# Shaping a minibinder against YlbF

The target was the cell fate regulator YlbF, of the YheA/YmcA/DUF963 family, and the binder was an 81-residue miniprotein.

Target sequence: MSIDKGLSKYDPHKIAEAKMEAIVNYRNAKRMFNQLTRQKDECEKSKYLHYRFFSNEKNSVEDAKAKSRVNDEVTDFNKLLDDAEQLMDEMFAQLDRITTKIELMSDANATMRAEMKLGGLTP

Starting binder: MLSKKVKKIQKELAKLKKAVAKAAASSSSSSSSKSSLKKAVKKLQKEIKEVLKELSDSDDDLAVKLFALAFDLIKLKPKIV

Folding the sequences together gives this model.
């Protein structure tokens, strides 16, 4: 028998729990993305100061800026930020999908109740 | 079957968290140890992606768990550096 998949989809407690977990996931990922952005900015400034004032090479302001942007540690942060942003987008899409399911279920139930009331009150 | 795969990923992540914590507690760790940990993170990210592709529309509970595990993996990456 195919099943309970239709009935499983409409278990309000399971969908509500999934939505709550999806919200927490997205908020945590957004917080992490913001923290990583600040950490990347701090790393880039630290590398700029190194290249500008403390390296064995003479670097102009523009040379130090360019070297800090392509520094391996800064580039590694950018890779982490790309991963975190993709995860945030996927988590948001999942949250949006769950929210849409809940809204469609709610609209269908409200329509069904309204049609039942009209059927009971009118011919 | 998919719940079993998710539990396997959870166990692997727990082992990886322990390994990363041990490496971070050392004041320095070898570059070969860091490389091994980075490979383990990448492998587990790939496993999560593969299980996500196997989910149906009715597996929202498993999907959100897998996304939480993916988040934990990204959190581990800066600790290996």
């Amino acid at each position: 028998m195919s099943i309970d998949k239709g009935l499983s989809k409409y278990d309000p407690h399971k969908i509500a729990e999934a939505k709550m977990e999806a919200i927490v996931n997205y908020r945590n990922a957004k917080r992490m993305f913001n923290q990583l952005t600040r950490q990347k900015d701090e790393c880039e400034k630290s590398k700029y100061l190194h290249y500008r004032f403390f390296s064995n090479e003479k670097n102009s302001v523009e040379d130090a800026k360019a070297k800090s942007r392509v520094n391996d540690e800064v580039t590694d942060f950018n890779k982490l930020l790309d991963d975190a942003e993709q995860l945030m987008d996927e988590m948001f899409a999942q949250l949006d999908r769950i929210t849409t399911k809940i809204e469609l279920m709610s609209d269908a139930n409200a329509t069904m109740r309204a049609e039942m009331k009209l059927g009971g009150l009118t011919p | 079957m998919l719940s079993k795969k998710v539990k396997k990923i959870q166990k692997e992540l727990a082992k990886l968290k322990k390994a990363v914590a041990k490496a971070a507690a050392s004041s320095s760790s070898s570059s070969s140890s860091k490389s091994s940990l980075k490979k383990a993170v990448k492998k587990l990210q790939k496993e999560i992606k593969e299980v996500l592709k196997e989910l149906s529309d009715s597996d929202d509970d498993l999907a959100v768990k897998l996304f939480a595990l993916a988040f934990d993996l990204i959190k581990l990456k800066p600790k290996i550096v």

The binder initially rested its third helix against a helical face of the target. Its Phe67, Phe71 and Ile74 covered a largely nonpolar patch around the target's Met32, Leu87 and Met91. At either end, binder Asp60 and Lys77 formed salt bridges with target Lys101 and Asp83, respectively.

All structures and binding outcomes here were computational predictions, and none was measured. Each mutant carried substitutions in the binder and was compared with the incumbent, the best design up to that point.

## 1. F71W+V81L

Binder Phe71 lay against the target's Asn28, Ala29, Met32 and Leu87, while Val81 had no lasting partner. The pair was expected to help, and became the incumbent. Trp71 left target Asn28 but reached Ala84 and Met88, and Leu81 found target Phe77. Wider nonpolar coverage probably explained the gain, though neither substitution could be credited alone.

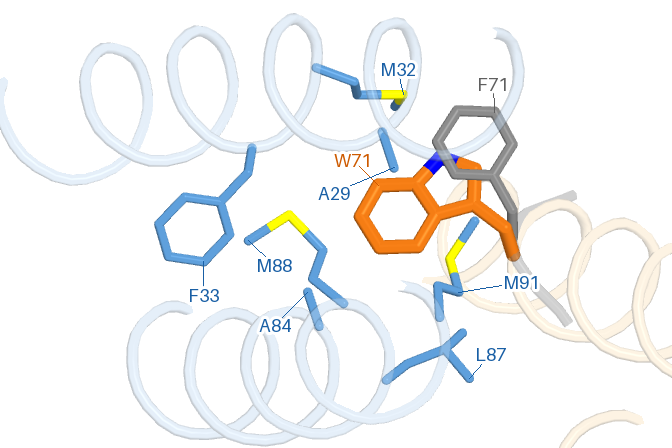
F71W near target Met32, Leu87 and Met88, with the old side chain gray, the new one orange and target residues blue. Only one of the repeated predictions is pictured each time, with dashes for its possible hydrogen bonds; the text goes by what most predictions agree on, which may be fewer bonds.

## 2. D57M+K75V

Binder Asp57 formed a salt bridge with target Arg97 and a backbone hydrogen bond to Lys101; binder Lys75 leaned on target Met32. These substitutions were expected to hurt. Met57 still touched Arg97 but made neither polar link, and Val75 only grazed Met32. Lost charge pairing and shorter reach may both have contributed.

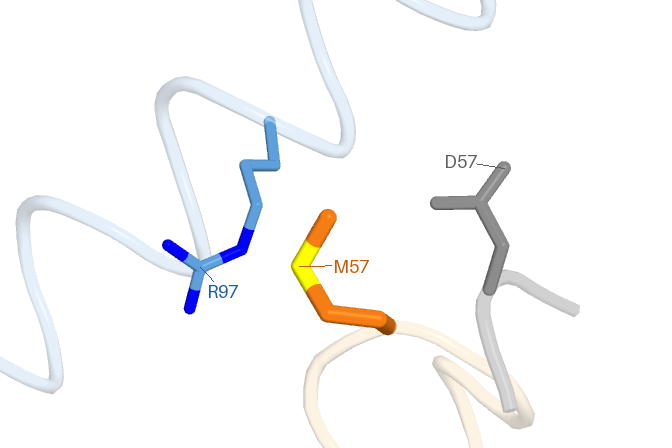
D57M beside target Arg97, with the old binder superposed on the new pose.

## 3. F67E+I74V

Binder Phe67 covered the target's Leu87, Glu90, Met91 and Gln94, and Ile74 met its Leu80, Asp83 and Ala84. Changing both was expected to hurt greatly. The mutant could not be placed reliably, so its contacts were unknown. A carboxylate plausibly suited this greasy, partly acidic patch poorly.

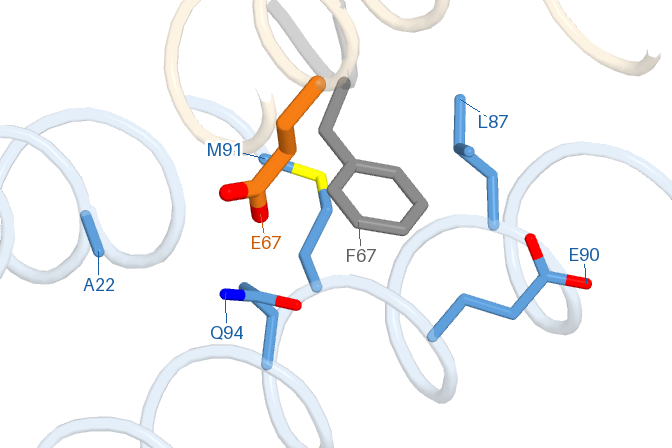
F67E near target Leu87, Glu90 and Met91, with the mutant superposed on the earlier pose.

## 4. I74M

Binder Ile74, against target Leu80, Asp83 and Ala84, was now replaced alone. Methionine was expected to hurt. It kept Leu80 and Ala84 but lost Asp83, while binder Trp71 parted from target Met88. Branched isoleucine may have supported the local packing better than a flexible chain.

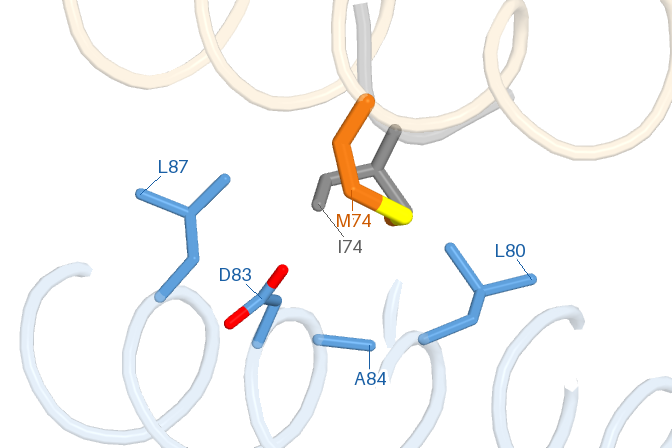
I74M among target Leu80, Asp83, Ala84 and Leu87.

## 5. K77M

Binder Lys77 rested on target Leu80 and paired with Asp83. This substitution was expected to help, and was carried forward. Met77 kept Leu80 without the salt bridge, and binder Pro78 gained target Phe77. Exposed salt bridges often contribute little because water competes for both charges, so a nonpolar neighbor for Leu80 was perhaps worth more.

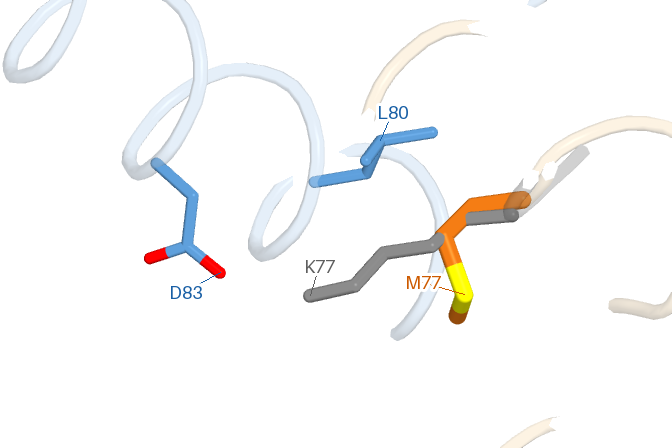
K77M beside target Leu80 and Asp83.

## 6. F67G

The ring of binder Phe67 spanned target Leu87, Glu90, Met91 and Gln94. Removing it was expected to hurt severely. Gly67 merely brushed target Asn25 and Met91, and binder Trp71 lost target Met88. New backbone hydrogen bonds from binder Ala63 and Val64 apparently could not compensate for leaving the patch uncovered.

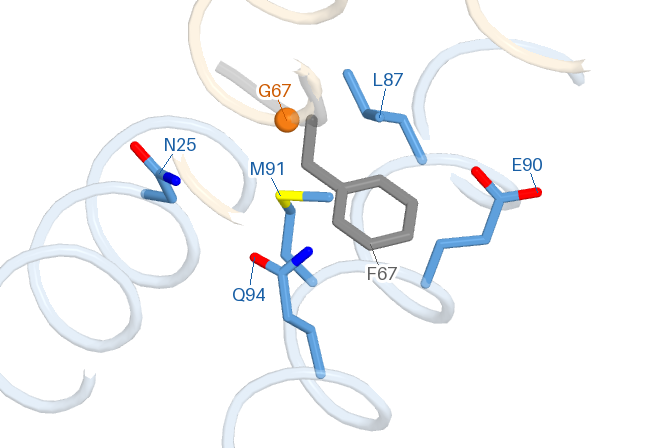
F67G near target Asn25, Leu87, Met91 and Gln94.

## 7. F67E+A70S+L81S

Binder Phe67 and Ala70 shared target Leu87, and Leu81 touched target Phe77. The three polar replacements were expected to hurt a great deal. Glu67 retained only target Met91 and Gln94, Ser70 stayed on Leu87, and Ser81 lost its partner. Polar groups were probably poor cover for these nonpolar surfaces.

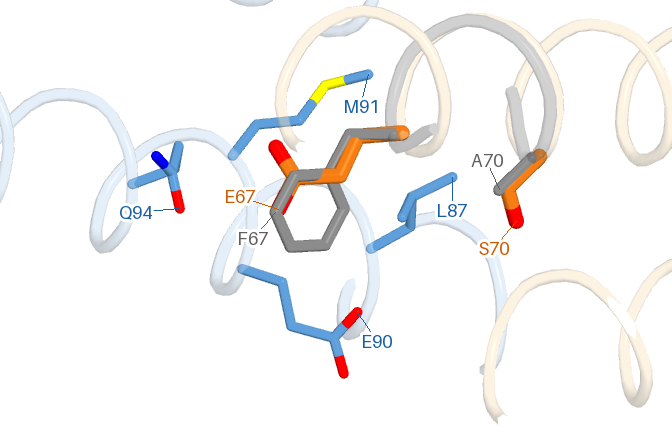
F67E+A70S facing target Leu87, Glu90, Met91 and Gln94.

## 8. K38Y+D61E+F67M

Binder Lys38 grazed target Asp76, Asp61 paired with target Lys14, and Phe67 occupied its patch around target Met91. No appreciable change in binding was expected, and the incumbent stayed. Tyr38 had no regular partner and Glu61 lost the salt bridge, but Met67 kept all of the ring's neighbors. This suggested that nonpolar bulk mattered more there than aromaticity.

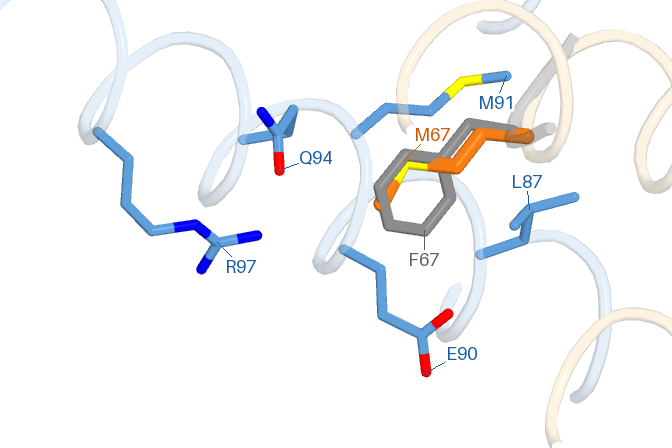
F67M against target Leu87, Glu90, Met91 and Gln94.

## 9. S58F+K65A+A70M

Binder Ser58 touched target Tyr10, Lys65 skimmed target Glu21, and Ala70 met target Leu87. The mutant was expected to bind about as well as the incumbent, and was not kept. Phe58 and Met70 engaged the same partners as before, while Ala65 fell out of contact. The extra bulk seemingly found nothing new to cover.

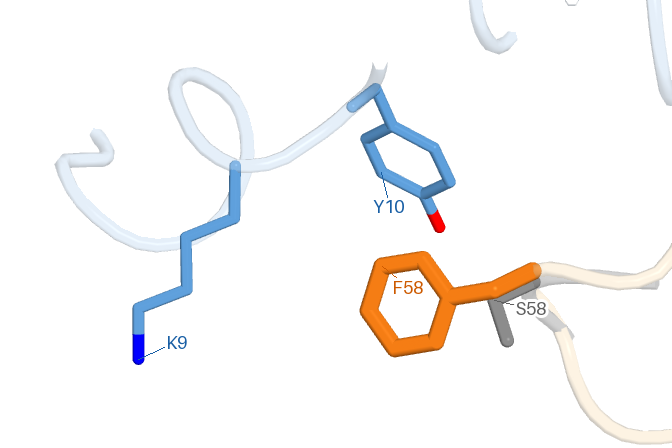
S58F near target Lys9 and Tyr10.

## 10. K53R

Lys53, on the binder's second helix, had no persistent contact with the target. Arginine was expected neither to help nor to hurt, so the incumbent remained. It too stayed clear of the target, and exchanging positive charges away from the interface probably altered little.

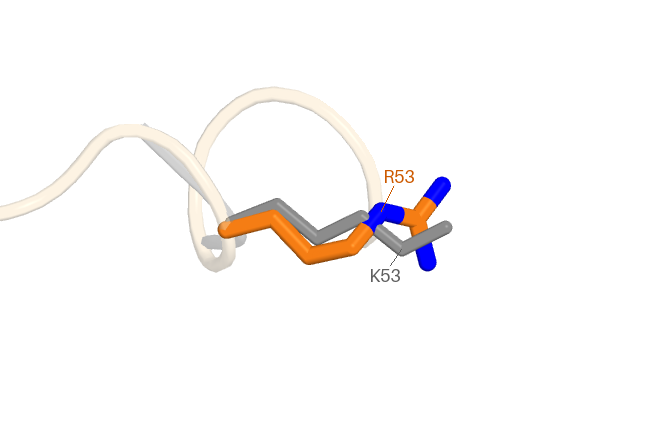
K53R, with no target residue near enough to draw.

## 11. L52F+F67G+W71V

Binder Leu52 had no settled target contact. Phe67 covered the patch around target Met91, and Trp71 reached target Ala29, Met32, Ala84, Leu87 and Met88. Together these substitutions were expected to help, giving a new incumbent.

The pose shifted. Phe52 took over target Glu90, Met91 and Gln94, all former partners of Phe67, and Val71 settled against target Asn25, Asn28 and Ala29. The binder's second helix also engaged target Asp83 through Lys42 and Gln45.

F67G alone had been expected to hurt severely, so context was decisive. Shrinking positions 67 and 71 probably made room for the second helix to supply a replacement ring, although the individual contributions were not separated.

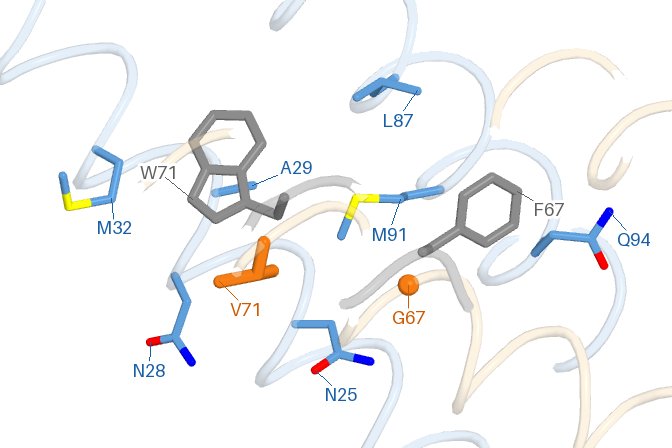
W71V+F67G near target Asn25, Asn28, Ala29 and Met91.

## 12. L55S

Leu55, in a binder loop, lay against target Gln94. Serine was expected to hurt. It lost that contact, the binder's Lys38, Lys42 and Gln45 lost links to target Asp76 and Asp83, and binder Asp61 approached the like-charged target Glu21. The leucine may have helped seat the second helix.

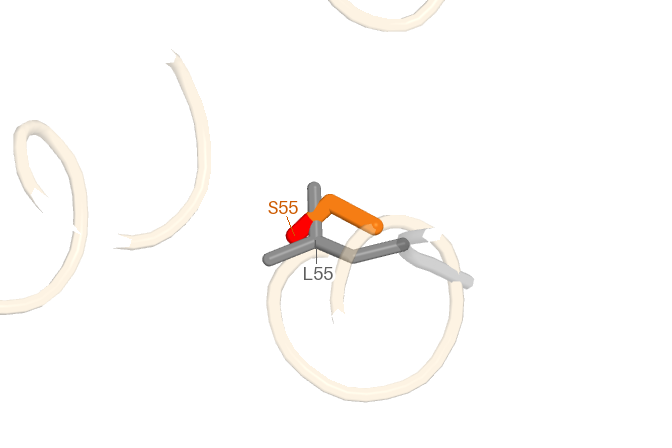
L55S, with the old binder superposed on the new pose and no target residue within drawing range.

## 13. L55Y+D57Y+K75L

Binder Leu55 touched target Gln94, Asp57 bonded with target Arg97 and Lys101, and Lys75 met target Met32. This combination was expected to hurt badly. Leu75 kept Met32, but Tyr55 found no partner, and Tyr57 stayed beside Arg97 without a salt bridge. The second helix again lost links to target Asp76 and Asp83. With both serine and tyrosine missing Gln94, position 55 appeared to need a particular fit more than sheer size.

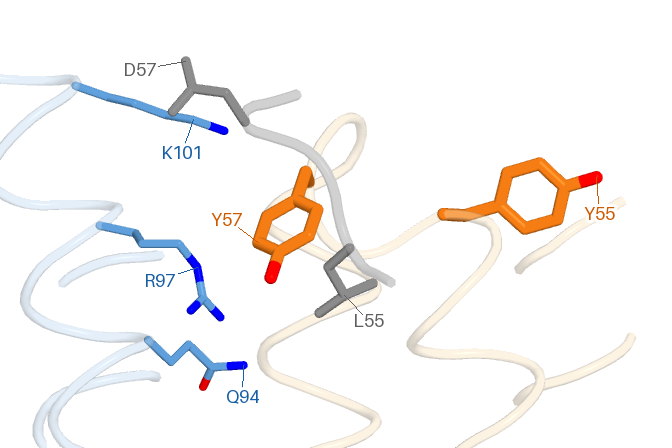
D57Y+L55Y near target Gln94, Arg97 and Lys101.

## 14. K38L+S58G+L81I

Binder Lys38 paired with target Asp76, Ser58 brushed target Lys9, and Leu81 lay across target Asp76, Phe77 and Leu80. The set was expected to hurt. Ile81 preserved those contacts, whereas Leu38 and Gly58 made none consistently, and binder Asp57 lost its backbone bond to target Arg97. The missing salt bridge or a looser loop could have been responsible.

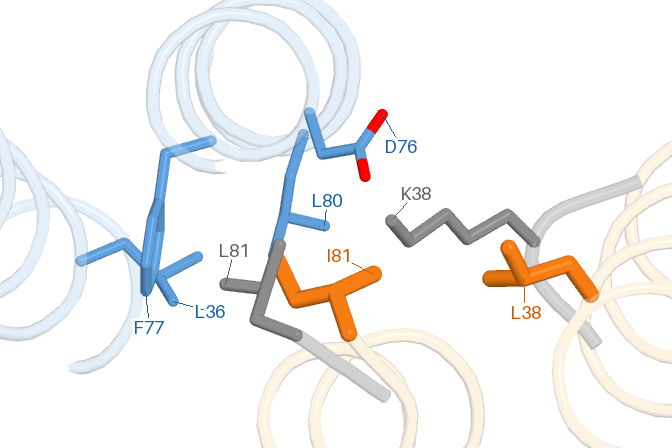
L81I+K38L near target Leu36, Asp76, Phe77 and Leu80.

## 15. K42H+I74F

Binder Lys42 formed a salt bridge with target Asp83, and Ile74 touched target Ala84. Replacing them was expected to hurt. His42 exchanged the salt bridge for a hydrogen bond, and Phe74 added target Ala29, Met32, Leu87 and Met88. However, binder Lys49 left target Glu90, and Ala70 left target Leu87. The larger ring may have gained its contacts by displacing others.

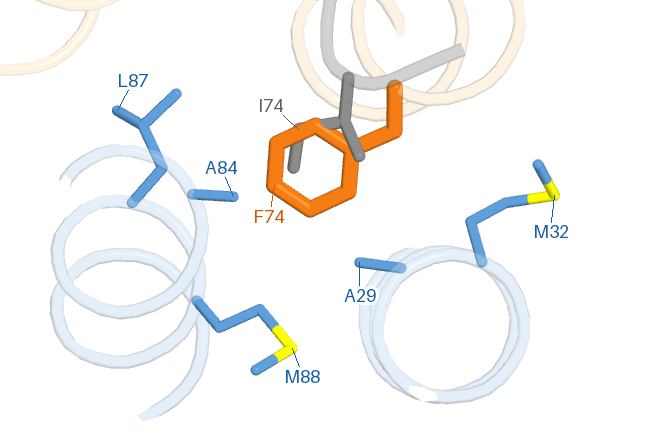
I74F among target Ala29, Met32, Ala84, Leu87 and Met88.

## 16. F52P

Binder Phe52 covered target Glu90, Met91 and Gln94. Proline was expected to hurt. It held none of these partners, and the second helix lost links to target Asp76 and Asp83. Removing the ring probably exposed the patch, and proline, lacking a backbone amide hydrogen, may also have distorted the helix.

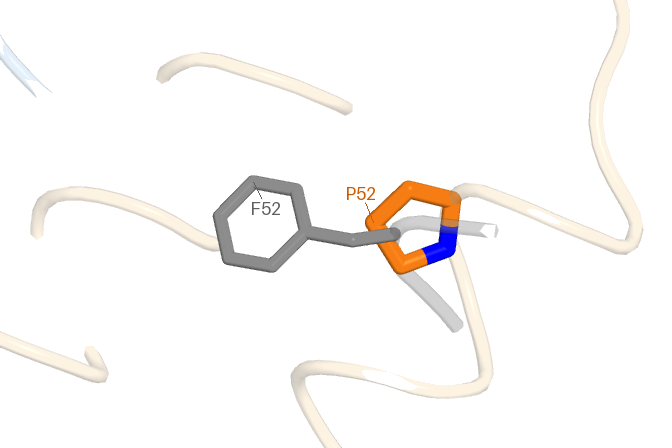
F52P, with the old binder superposed on the new pose and no target residue close enough to show.

## What this target wants

Mutant 11 was the best overall, with a confidently modelled interface and far better predicted binding than the start. Its accumulated substitutions were L52F+F67G+F71V+K77M+V81L.

Final binder: MLSKKVKKIQKELAKLKKAVAKAAASSSSSSSSKSSLKKAVKKLQKEIKEVFKELSDSDDDLAVKLGALAVDLIKLMPKIL

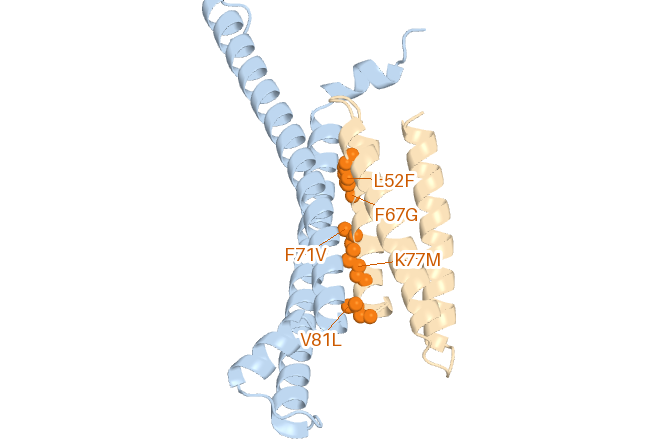
The final complex, with the target pale blue, the binder pale orange and side chains differing from the start as orange spheres.

The predictions favored a bulky nonpolar side chain over the target's Met91 and its neighbors Glu90 and Gln94. Binder position 67 supplied it in the original pose, and Phe52 did so in the final one, accompanied by small residues at 67 and 71. They also favored nonpolar cover around target Phe77 and Leu80 from binder Met77 and Leu81, along with isoleucine at 74 and leucine at 55.

Complementary charges framed this core in the preferred model. Binder Asp57 and Asp60 faced the target's basic Arg97 and Lys101, while binder Lys38 and Lys42 faced its acidic Asp76 and Asp83. Evidence for these pairs was less direct, since none was changed alone.

The predictions argued against leaving the Met91 patch bare or offering it an acid, placing proline at binder position 52, and adding bulk that unseated neighboring contacts.